Designing a minibinder for a cellobiose transport protein

The starting design is a 77-residue helical minibinder that rests its first and third helices against a mostly helical face of its target, the cellobiose-specific PTS system IIA component from Bacillota. The structures and binding outcomes described here are all computer predictions, not measurements.

Target sequence: MITEEMKEQFNEQSMLMILHAGDAREKVNEALDQAMTGAYNTAAELIKEAKENINKSHKIQTVQVQKEAKEEAYYYSMLFAHAQDTLMTVQSEYNITKKLIPLLERLEQKINEIA

Starting binder: SDTERAIKRLARKYMRKSARVMRKAERRAAGLPPDDDPSEDAAEDQAAGAEVLTRAGWFRFMRRLERDFRREVKAVQ

Computed backbone of the complex, before any changes:
């Protein structure tokens, strides 16, 4: 049986998932901005920081999913649903940006060869 | 650490705000009169409760909630 205190703790953790996913998104966006200016090493470091924040968010998600499955105490939370959506979209943005950075560097090298 | 405790307090604050809004939304959807909410935020929460009953309104509310939460978290870091 799930208590009101357990629901509040679950939703508090959902807010932390959102926070860490948002922090990762900020790093992903900053990494792309840096790569667009030619700062490829800085962009790579920012991508590493983004991954760290994604991992923090994933850890919370994993703990919550395991508790729900183990206890068979189903509780629908709109905050958790939003947290999962946020994390999944950030993961996708990270995956794409991680590929874009080396592509941008290669394109710059080709352009410099022409000039 | 003091920062981690402050962030957890903020997470609790914003999850409780969402719970208040959703409670008001549930009452409105059920055709019930507004609850007795003496807080200074009552009118704002009531308006948000009406807002979240549409898909677009729900997403606007969640984006706003996240933005405000993140802003306060940055202020304590």
């Amino acid at each position: 049986m799930i208590t009101e205190e357990m629901k509040e703790q679950f939703n508090e953790q959902s807010m932390l998932m959102i926070l860490h996913a948002g922090d990762a998104r900020e790093k992903v966006n900053e990494a792309l901005d840096q790569a667009m200016t030619g700062a490829y090493n800085t962009a790579a470091e920012l991508i590493k920081e983004a991954k760290e924040n994604i991992n923090k968010s994933h850890k919370i998600q994993t703990v919550q999913v395991q508790k729900e499955a183990k206890e068979e105490a189903y509780y629908y939370s709109m905050l958790f649903a939003h947290a999962q959506d946020t994390l999944m979209t950030v993961q996708s943005e990270y995956n794409i940006t991680k590929k874009l950075i080396p592509l941008l560097e290669r394109l710059e090298q080709k352009i410099n060869e022409i000039a | 650490s003091d920062t981690e405790r402050a962030i957890k307090r903020l997470a609790r604050k914003y999850m409780r705000k969402s719970a208040r809004v959703m409670r008001k939304a549930e009452r409105r959807a059920a055709g019930l009169p507004p609850d007795d909410d003496p807080s200074e935020d009552a009118a704002e929460d009531q308006a948000a409760g009406a807002e979240v009953l549409t898909r677009a309104g729900w997403f606007r509310f969640m984006r706003r909630l996240e933005r405000d939460f993140r802003r306060e978290v940055k202020a304590v870091q």

Hydrophobic binder side chains cover the target's Met15, Leu16, Leu19, Met78 and Leu79. On one flank, binder Arg12 and Arg16 form salt bridges with target Glu12 and Glu8. On the other, binder Arg70 pairs with target Asp23 and Glu26, and binder Lys74 also reaches Glu26. Each round mutates the parent sequence, meaning the best binder so far, and is judged against it.

The first round puts tryptophan in place of Ser18, which lies against target Leu79 from helix 1. Is predicted binding better, worse or tied? Better. Trp18 touches target Met78 as well as Leu79, and its broad ring probably covers hydrophobic surface that serine leaves exposed. This variant becomes the parent sequence.

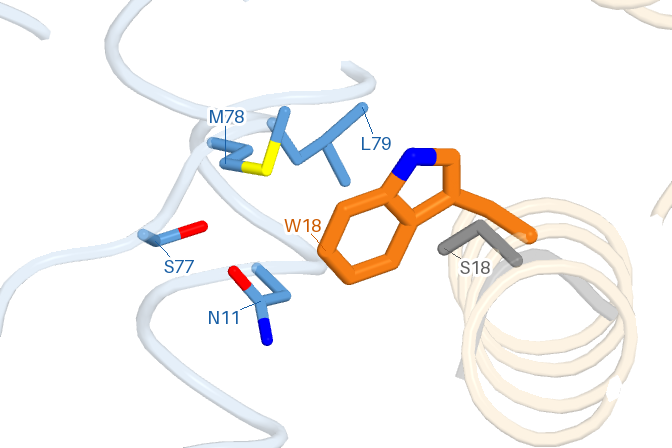
Tryptophan in place of Ser18 near target Met78 and Leu79, with the old side chain gray, the new one orange and target residues blue. Each close-up shows one of several predicted models, with close polar atoms joined by dashes; the text goes by what most predictions agree on, which may be fewer bonds.

Next come methionine in place of Ala11, which contacts target Leu16, and asparagine in place of Lys74, the partner of target Glu26. Does predicted binding improve? No, it declines. Met11 adds contact with target Met15, but Asn74 hardly reaches Glu26, and binder Arg70 loses its bridge to that residue too. The lost charge pairs may outweigh the added packing.

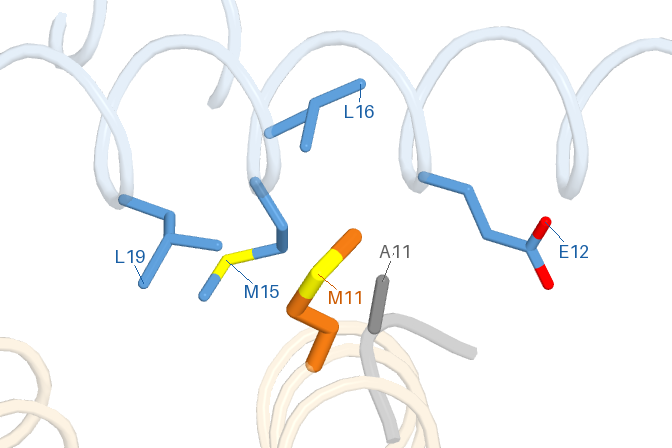
Methionine in place of Ala11, with target Glu12, Met15, Leu16 and Leu19.

Now phenylalanine goes in place of binder Met15, which lies along target Glu8, Asn11 and Glu12, and aspartate in place of Met22, which touches target Met78. Might this variant bind more poorly? Yes, poorer binding is expected. Phe15 trades target Glu12 for Leu79, while Asp22 makes no lasting contact. A charged group seems a poor neighbor for Met78, though either mutation could be responsible.

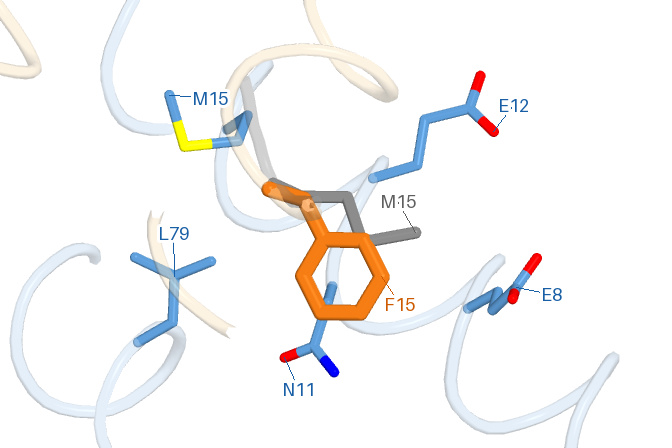
Phenylalanine in place of binder Met15, with target Glu8, Asn11, Glu12 and Leu79.

On helix 3, threonine goes in place of Met62, beside target His82, and tyrosine in place of Arg70, which meets target Gly22, Asp23 and Glu26. Which way does predicted binding move? Sharply downward. Thr62 still touches His82, and Tyr70 hydrogen-bonds to both acids while contacting target Leu19 and Gly22. Neutral hydrogen bonds may be weak substitutes for salt bridges here.

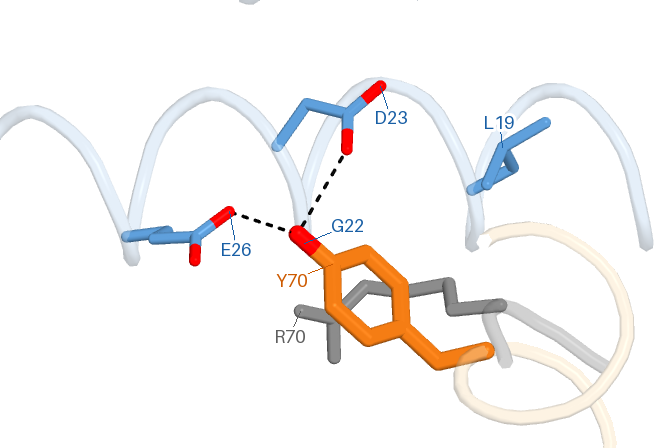
Tyrosine in place of Arg70, with target Leu19, Gly22, Asp23 and Glu26.

The next round has tryptophan in place of Arg16, the partner of target Glu8, and asparagine in place of Glu66, which rests on target Ile18. Is the prediction better, worse or a tie? Much worse. Trp16 lies against Glu8 but cannot pair with its charge, a plausible source of the drop. Asn66 keeps Ile18 and gains a hydrogen bond to target His82.

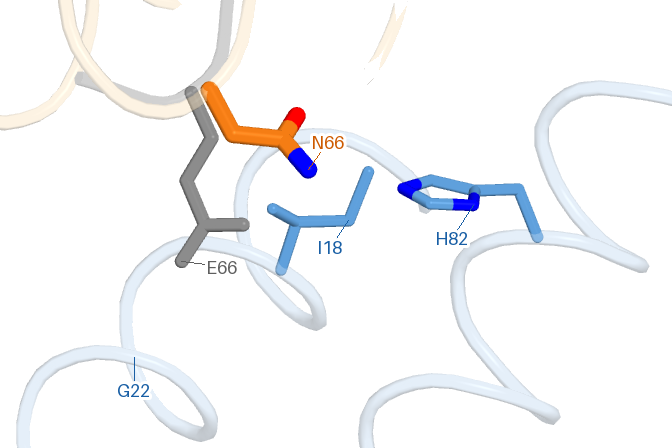
Asparagine in place of Glu66, with target Ile18, Gly22 and His82.

Consider lysine in place of Arg12, which bridges to target Glu12, and aspartate in place of Leu65, which covers target Met15. Is binding expected to improve? No, it falls steeply. Both new side chains only graze their partners. Lysine keeps the charge but lacks arginine's broad hydrogen-bonding tip, and aspartate brings charge to a hydrophobic patch, so both could contribute.

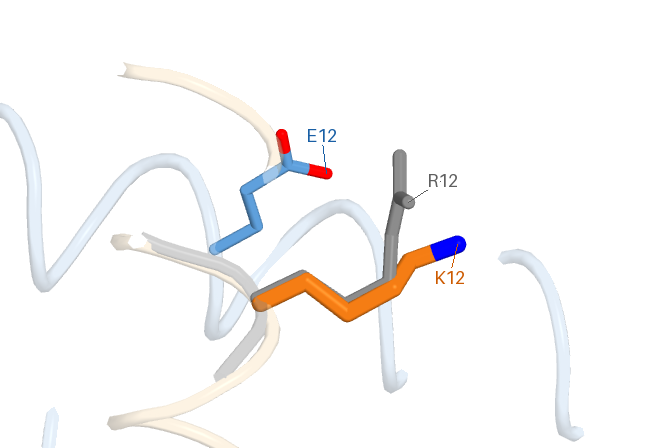
Lysine in place of Arg12, with target Glu12.

Suppose glutamine goes in place of both Arg70 and Lys74, which together pair with target Asp23 and Glu26. Might predicted binding be poorer? Yes, it should be. Gln70 hydrogen-bonds to both acids and touches target Leu19, but Gln74 scarcely meets Glu26. This acidic patch appears to prefer positive charge to polarity alone.

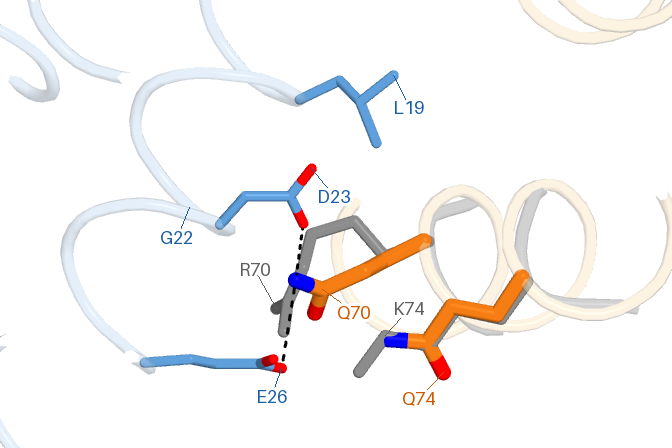
Glutamine in place of Arg70 and Lys74, with target Leu19, Gly22, Asp23 and Glu26.

Another round puts arginine in place of Lys74, opposite target Glu26. In which direction does predicted binding shift? Neither, to speak of. Arg74 forms the same salt bridge, suggesting that either long, positive side chain serves. The parent sequence keeps its lysine.

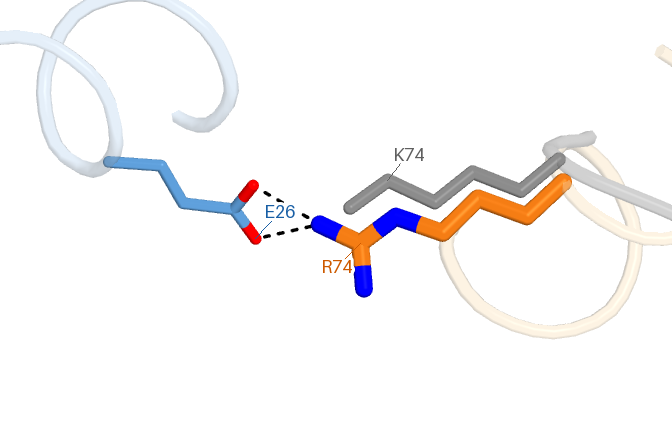
Arginine in place of Lys74, with target Glu26.

Now isoleucine goes in place of Arg16, across from target Glu8, again with asparagine in place of Glu66, next to target Ile18. Is modelled binding better, worse or level? Worse. Ile16 holds no steady contact, while Asn66 repeats its hydrogen bond to target His82. The drop is smaller than with Trp16, so position 16 seems to matter, although the share due to Asn66 is unknown.

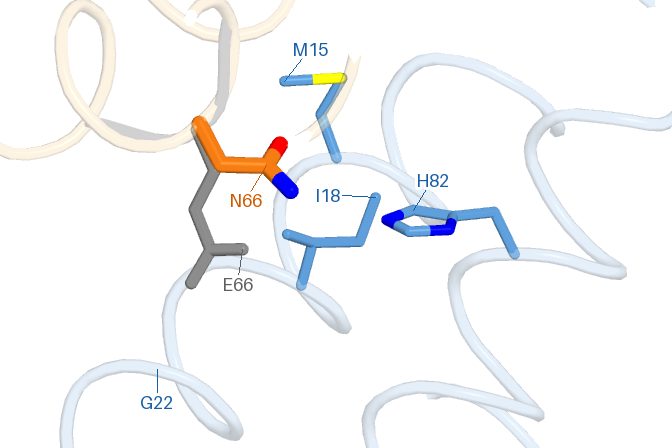
Asparagine in place of Glu66, with target Met15, Ile18, Gly22 and His82.

Over on helix 2, glutamate goes in place of Gln46, which has no stable contact with the target. Does predicted binding improve? No, it is on a par. Glu46 also stays clear of the target, so its charge probably matters little.

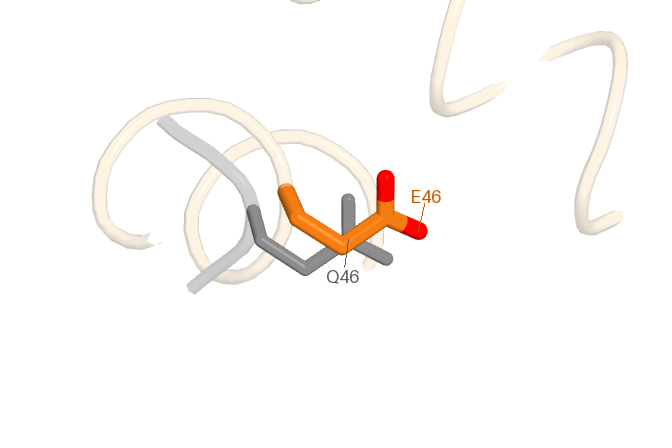
Glutamate in place of Gln46, with no target residue near enough to draw.

Next, methionine goes in place of both Phe59, which makes no consistent target contact, and Leu65, which sits on target Met15. Might the variant bind more poorly? No, predicted binding is similar. Met59 brushes target His82 and Met65 still covers Met15, apparently doing leucine's hydrophobic job. Neither is carried forward.

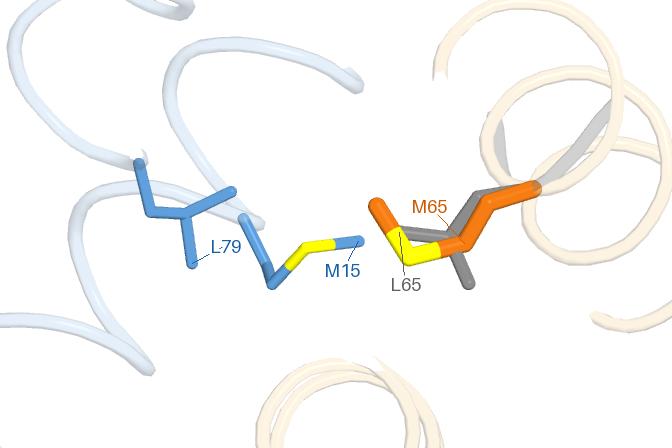
Methionine in place of Leu65, with target Met15 and Leu79.

Then comes leucine in place of Met22, against target Met78, with tryptophan in place of Phe69, against target Met15 and Leu19. Where does predicted binding go? Downward. Leu22 nearly loses Met78. Trp69 keeps both partners, adds target Leu16 and hydrogen-bonds to the backbone of target Met15. Leucine's shorter reach or tryptophan's bulk may be the cost, but the contacts do not settle it.

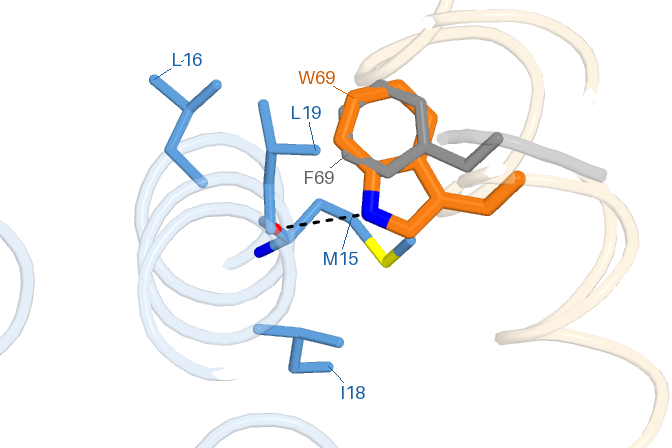
Tryptophan in place of Phe69, with target Met15, Leu16, Ile18 and Leu19.

The following round has isoleucine in place of Trp18, which spans target Met78 and Leu79, and alanine in place of Glu66, on target Ile18. Is predicted binding better, worse or tied? Far worse. The binder cannot be placed reliably, so its new contacts are unknown. Losing the large ring is a plausible cause, given the first round, but Ala66 may contribute.

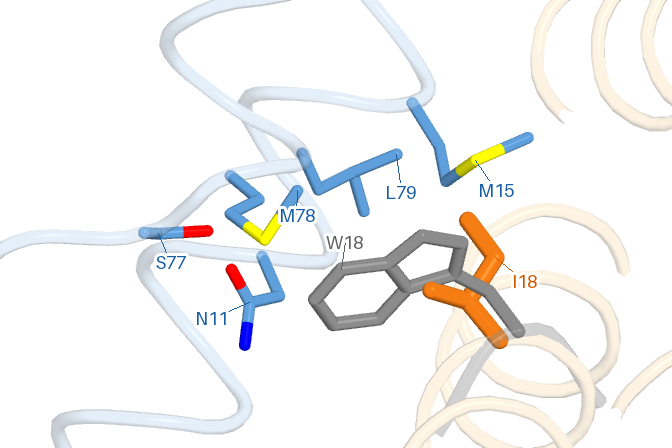
Isoleucine in place of Trp18, overlaid on the parent's pose, with target Asn11, Met78 and Leu79.

Take glycine in place of binder Met15, alongside target Glu8, Asn11 and Glu12, and tyrosine in place of Trp58, on target Met78. Does predicted binding improve? Yes, it does. Gly15 makes only glancing contacts and Tyr58 keeps Met78. Meanwhile binder Ala11 gains target Glu12, and binder Arg12 gains contact with target Glu8 and a salt bridge to Glu5. Removing bulk may let helix 1 settle closer, though neither mutation is tested alone. Both enter the parent sequence.

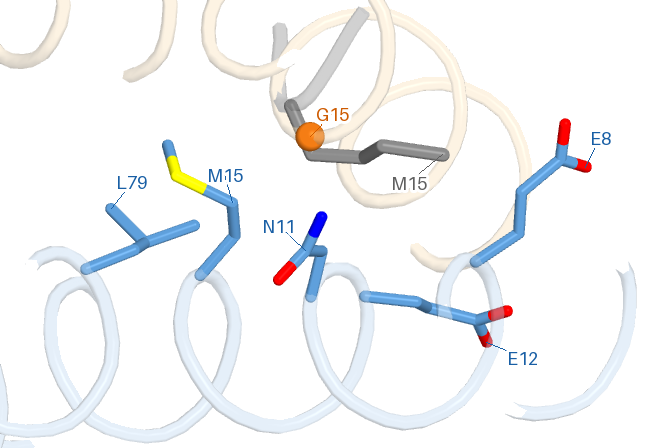
Glycine in place of binder Met15, with target Glu8, Asn11, Glu12, Met15 and Leu79.

On this new parent, proline goes in place of Tyr14, which leans on target Met15. Might binding be poorer? Yes, that is the prediction. Pro14 still touches Met15, but binder Arg12 loses its bridges to target Glu5 and Glu8. Proline cannot donate a backbone hydrogen bond and may distort helix 1, shifting that arginine.

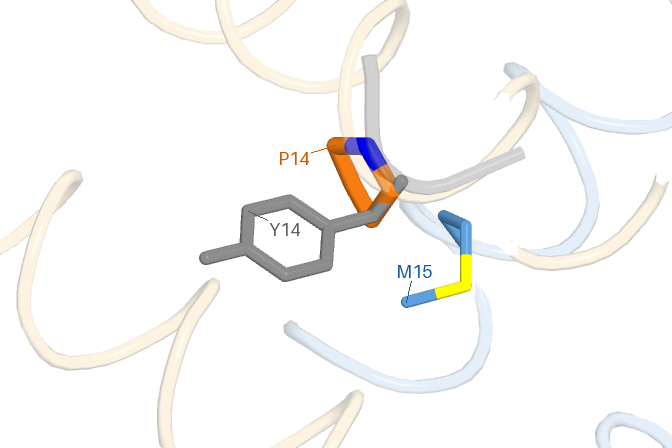
Proline in place of Tyr14, with target Met15.

Now alanine goes in place of Val73, which touches target Leu19. Which way does predicted binding turn? It stays about level. Ala73 still reaches Leu19, and binder Arg70 gains a hydrogen bond to the backbone of target Ile18. A small side chain seems sufficient here, but the parent keeps valine.

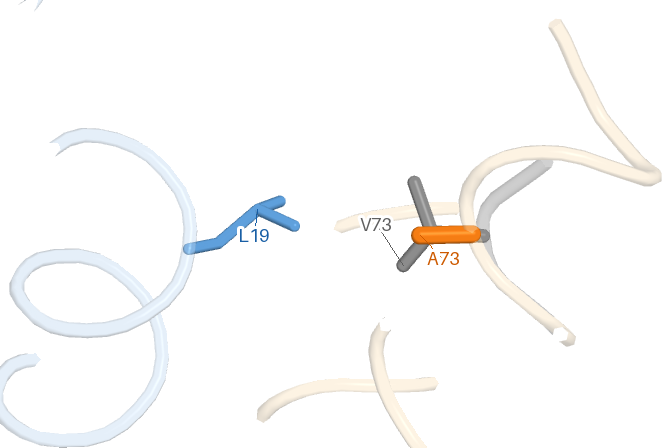
Alanine in place of Val73, with target Leu19.

Another round pairs leucine in place of Lys8, which skims target Glu12 and Leu16, with tyrosine in place of Arg16, bridged to target Glu8. Is the prediction better, worse or a tie? Worse. Leu8 remains peripheral, Tyr16 has no firm contact, and binder Arg12 loses its bridges to target Glu5 and Glu8. Removing positive charge near these glutamates is the likely problem.

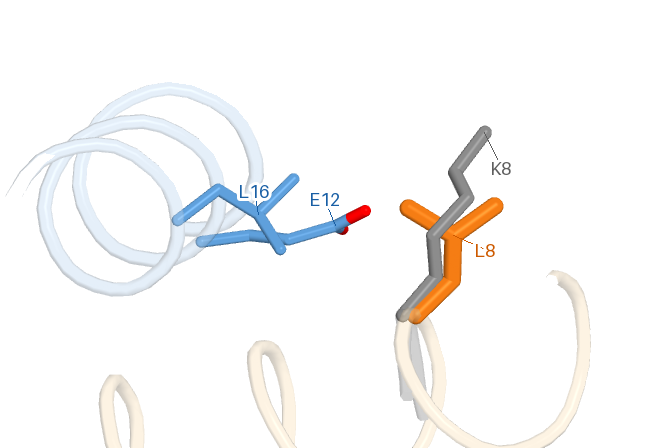
Leucine in place of Lys8, with target Glu12 and Leu16.

The best design overall carries Gly15, Trp18 and Tyr58. It is predicted to bind far better than the starting design, and its interface is modelled with confidence.

Final binder: SDTERAIKRLARKYGRKWARVMRKAERRAAGLPPDDDPSEDAAEDQAAGAEVLTRAGYFRFMRRLERDFRREVKAVQ

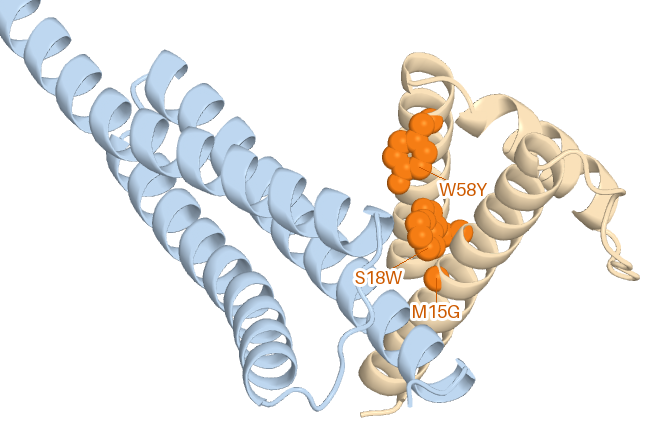
The final complex, with the target pale blue, the binder pale orange and side chains that differ from the start as orange spheres.

The predictions favor a hydrophobic center flanked by positive charge. In the binder, that means a large aromatic at 18 over target Met78 and Leu79, supported by Tyr58, with Met62 against target His82. Target Met15 and Leu19 are covered by the binder's Tyr14, leucine or methionine at 65, Phe69, and valine or alanine at 73. Glycine at binder position 15 is favored, at least alongside Tyr58.

On the flanks, the predictions favor binder Arg12 and Arg16 facing target Glu5, Glu8 and Glu12, and Arg70 with lysine or arginine at 74 facing target Asp23 and Glu26. They argue against proline at binder position 14 and, less firmly because those mutations come in pairs, against neutralizing the flanks or placing aspartate beside the target's methionines.